Biochemist: A loop tryptophan with a glycine beside it stands out at this site on Ripening-related protein 2, from Solanaceae. The binder is a nanobody, numbered sequentially rather than by an antibody scheme.

Target: MACSNTLTVEAQRHKKPDGKEGKFSPAVSGRRKAILTINDFGKGGGGGGPSECSGKYYDNSIPIVALSTGWYSKGKRCFEKITIYANGKSTKAMVVDECDTSRGCRNNIVDASEAVWKALGVPKKDWGWLEIFWSD

Starting nanobody: QLQLVESGGGLVQPGGSLRLSCAASGFTFSYYFMAWVRQPHGKGLEYIATINSFSDELYYSDSVKGRFTISRDNAKNTLYLQMNSLKPEDTAMYYCARLFRNNVEMMDYKGQGTQVTVSS

Computed backbone of the complex, before any changes:
Amino acid sequence: MACSNTLTVEAQRHKKPDGKEGKFSPAVSGRRKAILTINDFGKGGGGGGPSECSGKYYDNSIPIVALSTGWYSKGKRCFEKITIYANGKSTKAMVVDECDTSRGCRNNIVDASEAVWKALGVPKKDWGWLEIFWSD
Amino acid sequence: QLQLVESGGGLVQPGGSLRLSCAASGFTFSYYFMAWVRQPHGKGLEYIATINSFSDELYYSDSVKGRFTISRDNAKNTLYLQMNSLKPEDTAMYYCARLFRNNVEMMDYKGQGTQVTVSS
Repeated sequence: MACSNTLTVEAQRHKKPDGKEGKFSPAVSGRRKAILTINDFGKGGGGGGPSECSGKYYDNSIPIVALSTGWYSKGKRCFEKITIYANGKSTKAMVVDECDTSRGCRNNIVDASEAVWKALGVPKKDWGWLEIFWSD
Repeated sequence: QLQLVESGGGLVQPGGSLRLSCAASGFTFSYYFMAWVRQPHGKGLEYIATINSFSDELYYSDSVKGRFTISRDNAKNTLYLQMNSLKPEDTAMYYCARLFRNNVEMMDYKGQGTQVTVSS
């Protein structure tokens, strides 16, 4: 990002995340293990520009996700629904965006609106980083 | 427009206390894990404390455990560091940092910092 406070210096934190870096996500076959993160898909929310699939911003009450680059699959999943499993529950969410692994996103991310977190019944203390499974 | 603004640094004697604040703007603060990092003069950055989105303290470095407390107030978009029992080796520039939502082991934005100097 172009803010003057960004940040070659942050490279000093341990630079290798647990997940693989790069644009390739684990292959999709059955249910895939992933990390659920939270995004504000609205204008001014800090989630970046408008969605990659549509060029639009979205209300966070809509169950929508961004997927890591490999799962985003160059837009092939745009507007497709996926199923997310956590806490013995599941919910569907529409893919609207890419979580760009060349910009720091891990290769195993489902980056979801607040609506997805609420539908899965996740206690708020666990929001922002949760191991989940998902499927087509 | 994204900003993290630290305050509360200064000169303090060994054994003293300081409370650092970090005012955040331009993003949805409650969606991000946050950290305090420090840089002693001439040395690399050290992560000293991290906190998740809803105030569970996730990490303290061994050098500060028991003496420093990270906290946040999501209603005020503010991150805090309470620093007690300060030692000369705590002298450093202290930065408020936002962690990558999609990789919480990485910092994606850091403030300008506030200097803490602990000396007699």

How do they meet?

Structural biologist: That tryptophan, target W129, lies against binder F33 and V104. The nanobody's first loop, CDR1, lies along target I38 to D40, CDR2 meets K124, K125 and W127, and CDR3 reaches G104 to R106 and D111. All structures and outcomes here are computed, not measured.

Biochemist: Does the binder mutation set Y32→I/N102→V/M107→N compromise recognition of the target?

Structural biologist: Yes, predicted recognition is severely compromised. Binder Y32 hydrogen-bonds to the target's G46 backbone, N102 bonds to target T37, D111 and the R106 backbone, and M107 has no stable partner. The variant cannot be placed reliably. Losing polar side chains at 32 and 102 may matter, but neither is isolated.

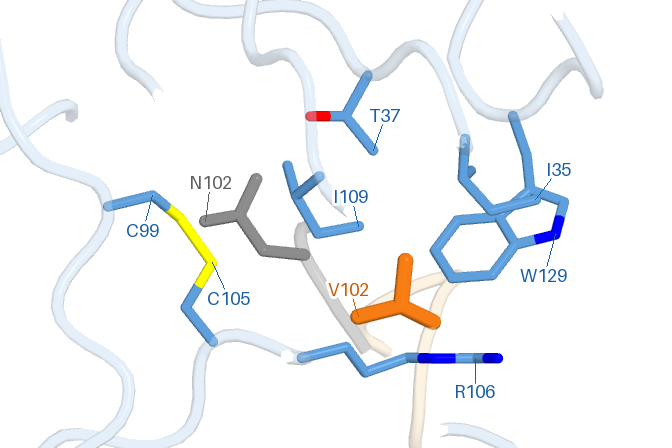
N102→V overlaid on the earlier pose, with the old side chain gray, the new one orange and target residues, including T37, C105 and I109, blue. The close-ups each come from a single predicted structure, whose polar contacts are dashed; the discussion ignores those that don't recur across predictions.

Biochemist: Does R101→S/M106→S/M107→I make this binder stickier?

Structural biologist: No, it is predicted to be far less sticky. In CDR3, R101 forms a salt bridge with target D111 and hydrogen-bonds to N39 and the I38 backbone, while M106 grazes target G104. No dependable pose emerges. Serine lacks arginine's reach and charge, a plausible contributor.

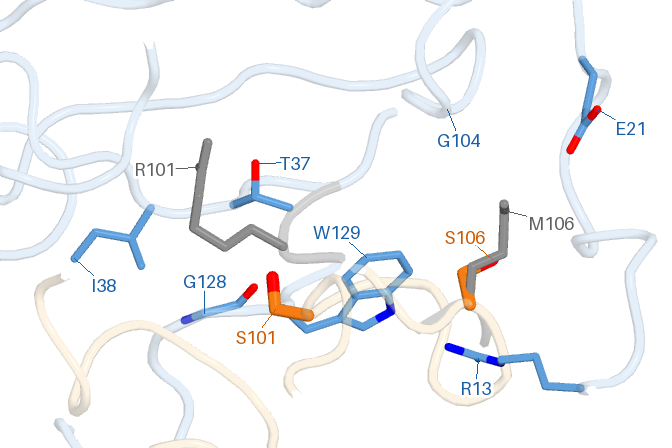
R101→S/M106→S overlaid on the earlier pose, with target T37, I38 and G104.

Biochemist: Is T28→Y/Y31→N/F33→N an upgrade or a downgrade?

Structural biologist: A large predicted downgrade. In CDR1, T28 bonds to target D40 and G45, Y31 rests along I38 to D40 and bonds to E114, and F33 covers G128 and W129. Removing both rings probably sacrifices broad packing, although the variant's placement is too uncertain to tell.

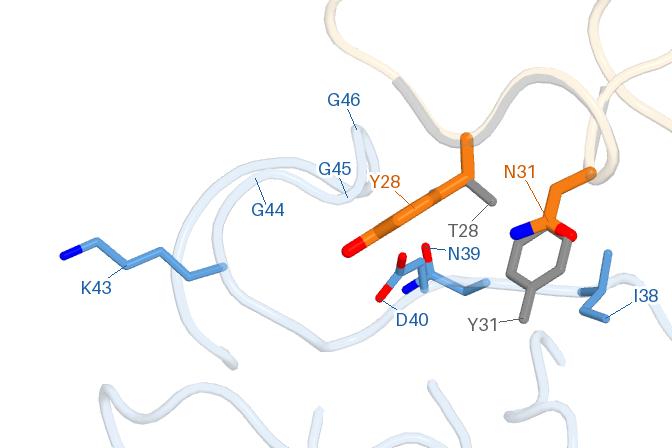
T28→Y/Y31→N overlaid on the earlier pose, with target I38, N39, D40 and G45.

Biochemist: How would you classify E105→D: affinity-enhancing, affinity-reducing or neutral?

Structural biologist: Neutral, as modelled. Binder E105 only brushes target K16 and P17. In a shifted pose, the shorter aspartate forms a salt bridge with target R106, and binder N103 gains a hydrogen bond to it. These bring no net benefit, so the start remains the baseline.

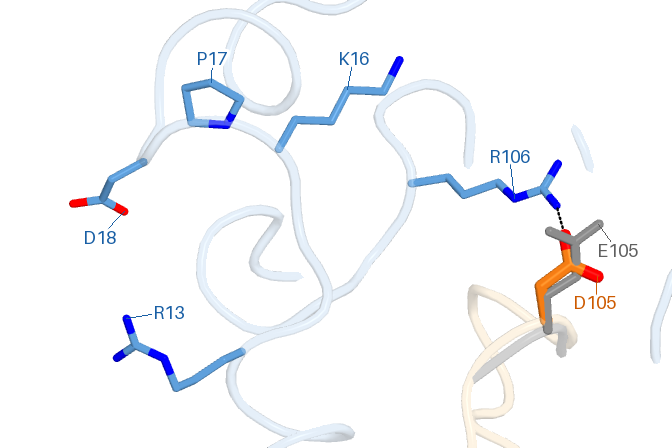
E105→D with target K16, P17 and R106.

Biochemist: Would N52→R bind better or worse than the baseline?

Structural biologist: Far better, by prediction, and it becomes the baseline. In CDR2, N52 hydrogen-bonds to the target's K125 backbone, whereas arginine merely skims K125 and D126 as the pose moves. A positive charge might suit acidic D126, but these contacts don't explain so large a gain.

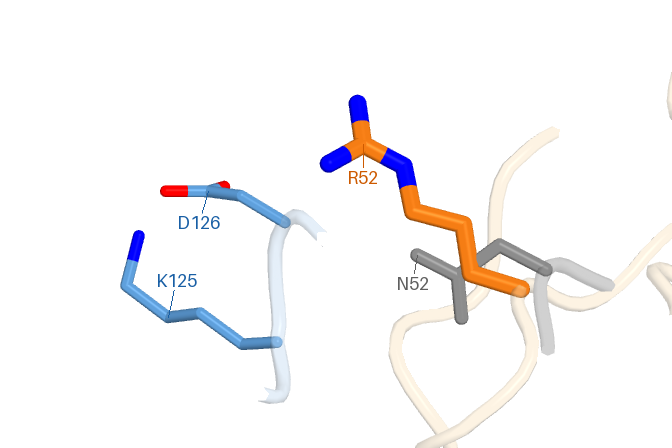
N52→R with target K125 and D126.

Biochemist: What is your best estimate for N102→G: does it strengthen, weaken or preserve binding?

Structural biologist: It greatly weakens predicted binding. In this baseline, binder N102 bonds to the target's G128 backbone. Glycine removes the side chain and may loosen CDR3, which could explain why no reliable pose appears.

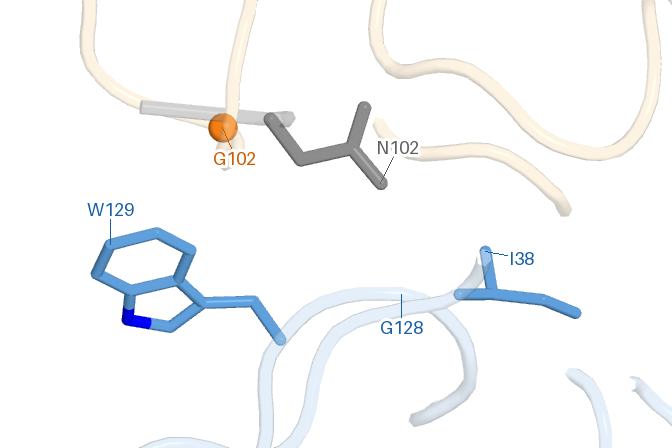
N102→G overlaid on the earlier pose, with target I38, G128 and W129.

Biochemist: Does F54→R/R98→N/E105→R compromise recognition?

Structural biologist: Yes, badly, in the prediction. Binder F54 lies against target K124 and W127, R98 bonds to the G46 backbone, and E105 hardly reaches target E10. The variant has no trustworthy placement. New arginines near target K124 and R106 might be repelled, but the mutations cannot be separated.

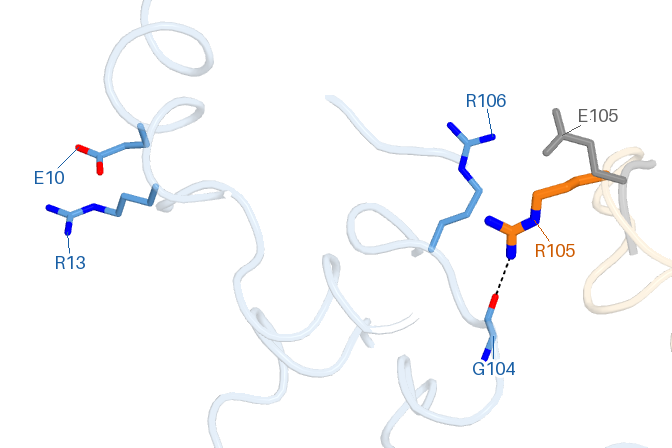
E105→R with target E10, R13 and R106.

Biochemist: Does T28→H make it stickier?

Structural biologist: No, it is expected to be about equally sticky, and T28 stays. Both side chains hydrogen-bond to target D40, despite a change of pose, suggesting that either donor can satisfy this carboxylate.

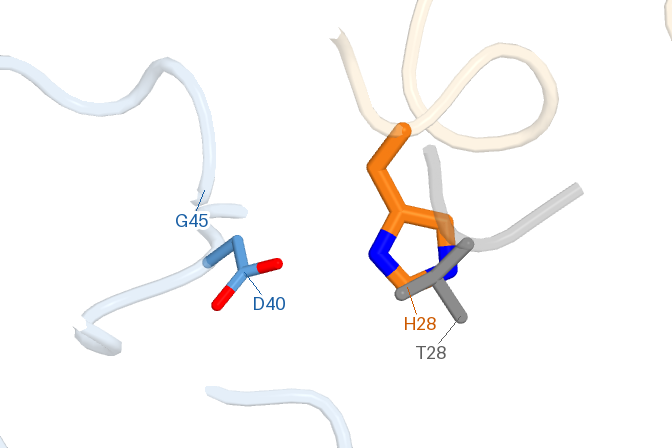
T28→H with target D40 and G45.

Biochemist: Upgrade or downgrade for N102→G/V104→P/M106→I?

Structural biologist: A predicted upgrade, and all three are carried forward. The pose shifts, and binder 102 trades its bond to target G128 for a backbone pairing with R106. P104 rests on target W129, which V104 no longer steadily touches in the baseline. I106 keeps methionine's contact with target G104, and binder T28 adds packing on D40. Since glycine alone does badly, its neighbours apparently compensate, perhaps through proline stiffening the loop.

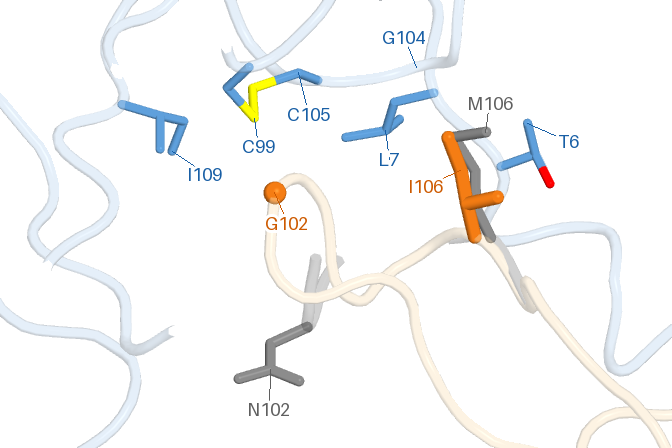
N102→G/M106→I with target G104, C105 and I109, the old binder overlaid on the new pose.

Biochemist: How do you classify the affinity effect of F100→P/M107→I/D108→E?

Structural biologist: Strongly affinity-reducing, as computed. Binder F100 covers target G104 and C105, and proline loses that contact. Positions 107 and 108 have no steady partner before or after. In the altered pose, binder R101 gains a bond to the target's I38 backbone but stops packing against D111. The missing ring is a likely, unproven cause.

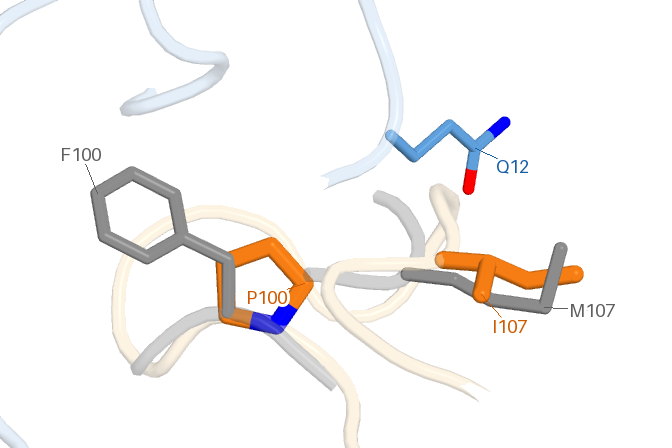
F100→P/M107→I with target Q12, the old binder overlaid on the new pose.

Biochemist: Would S55→Q/F100→M/N103→T bind better or worse?

Structural biologist: Far worse, by prediction. Binder 55 stays out of contact, and M100 meets target R103 and G104 instead of G104 and C105. T103 keeps asparagine's contact with target R106 and adds bonds to the G104 and R106 backbones, while binder I106 loses G104. Perhaps extra hydrogen bonds cannot replace a flat ring and its neighbour covering that glycine.

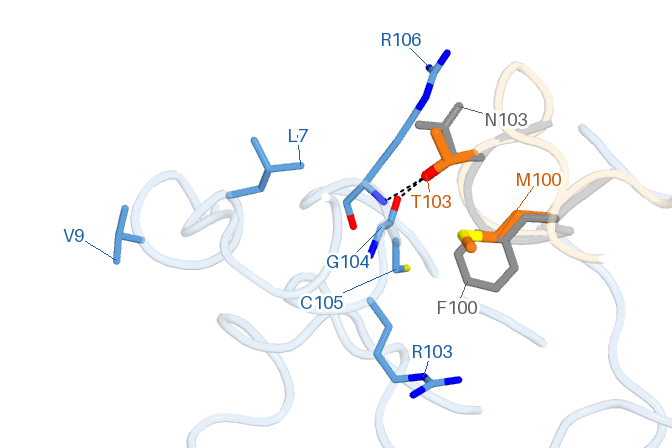
F100→M/N103→T with target R103, G104, C105 and R106.

Biochemist: Does G102→S strengthen, weaken or preserve binding?

Structural biologist: It weakens it, by the computed estimate. Serine retains the backbone pairing with target R106 and adds contact with C105 and I109, but the binder moves. Its T28 and F100 gain contacts, while Y31 loses its bond to target E114, F33 leaves G128 and R98 releases G46. Even a small side chain here may disturb the wider fit.

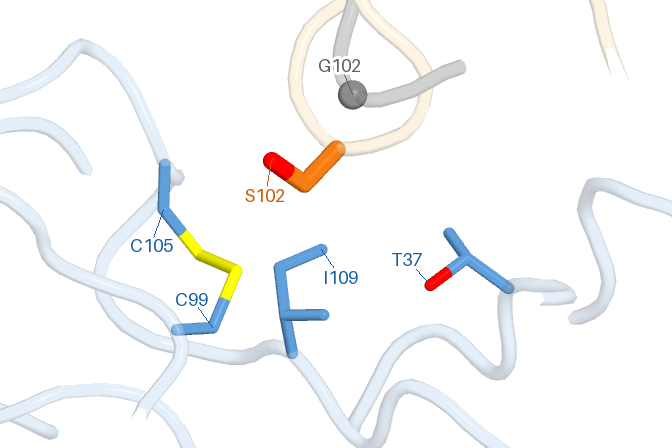
G102→S with target T37, C99, C105 and I109.

Biochemist: Is recognition compromised by T28→Y/R52→L/N103→S?

Structural biologist: Yes, predicted recognition falls sharply. Binder Y28 touches target D40 but lacks T28's bonds to D40 and G45. R52 by now bonds to the target's W129 backbone, which leucine's side chain cannot do. S103 swaps packing on target R106 for a bond to the G104 backbone. The shifted binder gains contacts through S53 and F54, apparently too little compensation.

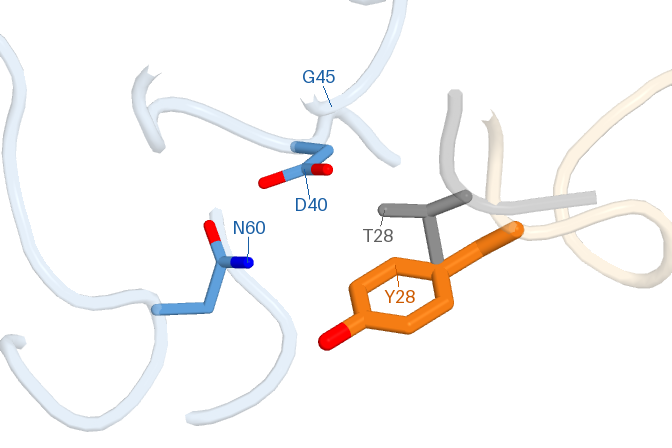
T28→Y with target D40, G45 and N60.

Biochemist: Is the binder stickier with G102→D/N103→W/E105→T?

Structural biologist: No, much less sticky in the model. Binder D102 bonds to the target's R106 backbone and presses on R106 and I109, and W103 keeps contact with R106. But threonine loses the salt bridge E105 now makes with that arginine, and binder I106 leaves target G104 as the pose changes. Crowding and the lost ion pair could both contribute.

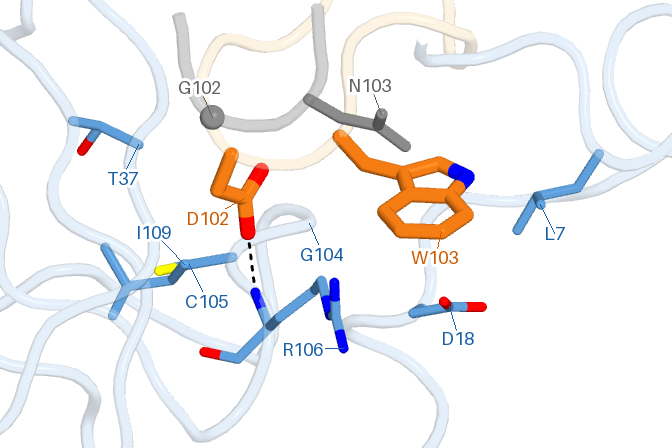
G102→D/N103→W with target G104, C105, R106 and I109.

Biochemist: Is Y32→E/L58→T/M107→I an upgrade or a downgrade?

Structural biologist: A predicted upgrade, and this step sets the new baseline. Binder E32 gives up tyrosine's bond to target G46, and 58 and 107 have no stable contact either way. Elsewhere, binder R52 gains a bond to the target's W127 backbone and F54 reaches I38, while T28 and F33 lose packing on D40 and G128, respectively. The benefit may be indirect, and no single mutation can claim it.

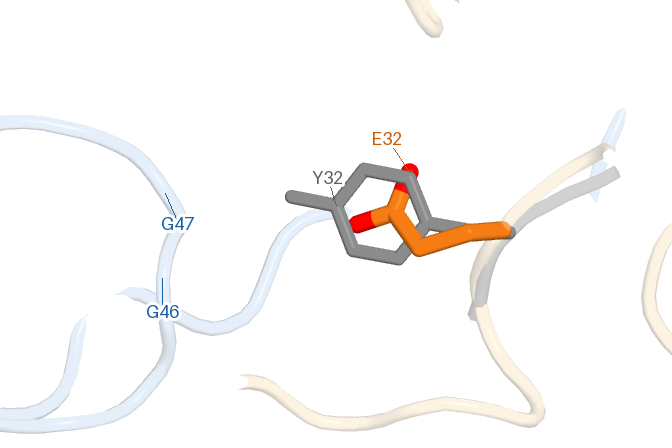
Y32→E with target G46 and G47.

Biochemist: Is R101→S affinity-enhancing, affinity-reducing or neutral?

Structural biologist: Affinity-reducing, as predicted. Binder R101 pairs with target D111 and bonds to N39 and the G47 backbone. Serine, in a shifted pose, only grazes T37, I38, D111 and W129. This lone mutation supports the idea that the acidic spot needs a long, positive side chain.

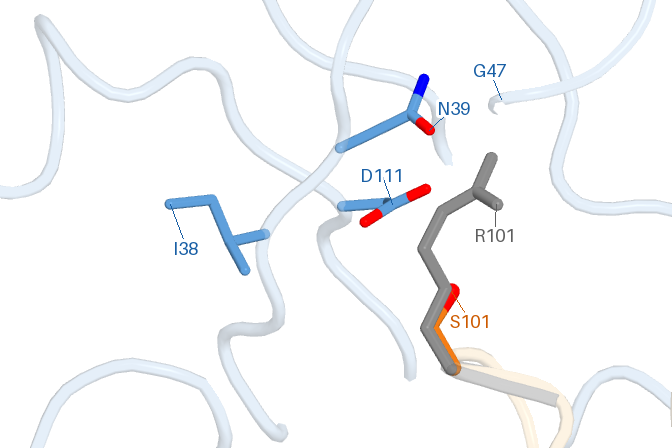
R101→S with target I38, N39, G47 and D111.

Biochemist: On this baseline, would G102→S bind better or worse?

Structural biologist: Worse again, by prediction. Serine keeps the pairing with target R106, touches C105 and I109, and the pose moves. Binder T28 regains packing on target D40, while R101 exchanges its G47 bond for one to I38 and loses packing on D111. Different contacts suffer this time, but both steps suggest this loop fits better with glycine.

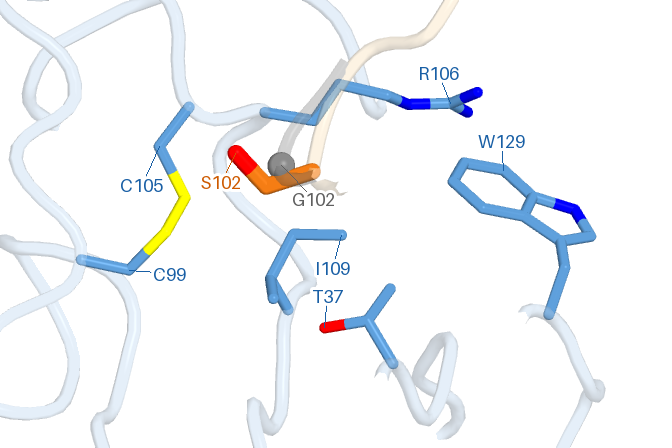
G102→S with target C105, R106, I109 and W129.

Biochemist: What is your estimate for F33→Y/F100→G/R101→S: stronger, weaker or preserved binding?

Structural biologist: Much weaker, as computed. The pose shifts and all three binder positions disengage: 33 from target W129, 100 from G104 and C105, and 101 from N39, G47 and D111. R101→S is unfavorable alone, and the other mutations probably add to the cost.

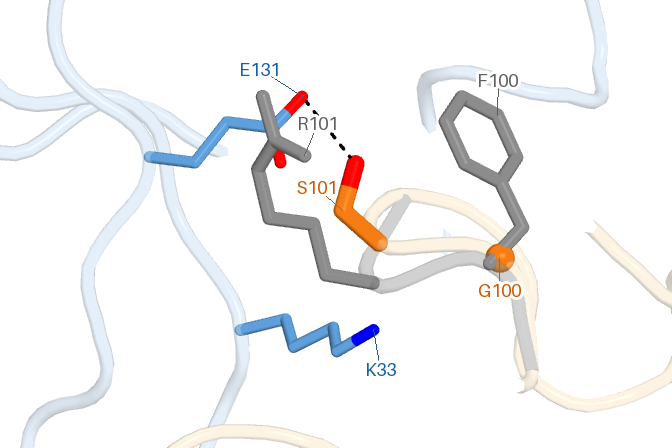
F100→G/R101→S with target K33 and E131, the old binder overlaid on the new pose.

Biochemist: Which design is best overall?

Structural biologist: The one carrying Y32→E/N52→R/L58→T/N102→G/V104→P/M106→I/M107→I. It is predicted to bind far better than the start, with a confidently modelled interface.

Its sequence: QLQLVESGGGLVQPGGSLRLSCAASGFTFSYEFMAWVRQPHGKGLEYIATIRSFSDETYYSDSVKGRFTISRDNAKNTLYLQMNSLKPEDTAMYYCARLFRGNPEIIDYKGQGTQVTVSS

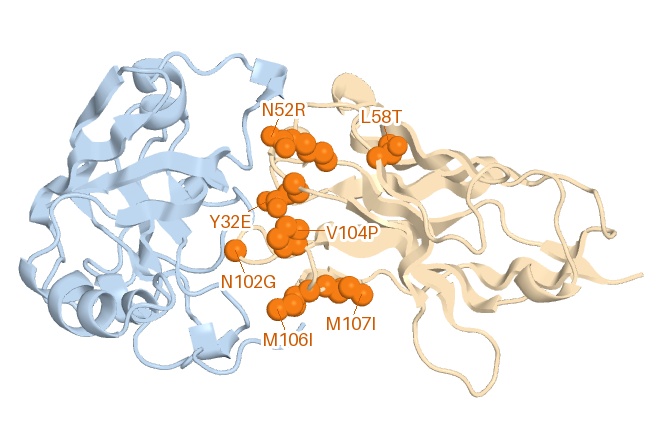
The whole final complex, with the target pale blue, the binder pale orange and side chains that differ from the start as orange spheres.

Biochemist: So what does this target want from a binder?

Structural biologist: The predictions favor arginine at binder 52, bonding to the target's D126, W127 and W129 backbones, and at 101, pairing with D111. Single mutations support both. At 28, threonine or histidine can supply a donor for target D40.

On less direct evidence, they favor aromatic rings: binder Y31 along target I38 to D40, F33 on W129, F54 against I38, K124 and W127, and F100 over G104 and C105. The best design also sets binder R98 on the target's G46 backbone, and acidic E105 and D108 against target R106 and R103.

In CDR3, they favor G102 together with P104 and I106, allowing backbone pairing with target R106 and packing on W129 and G104. They disfavor introducing that glycine alone, enlarging it once its partners are present, shortening R101 or replacing the contacting rings. An added contact is no guide by itself, because the rest of the interface can shift to pay for it.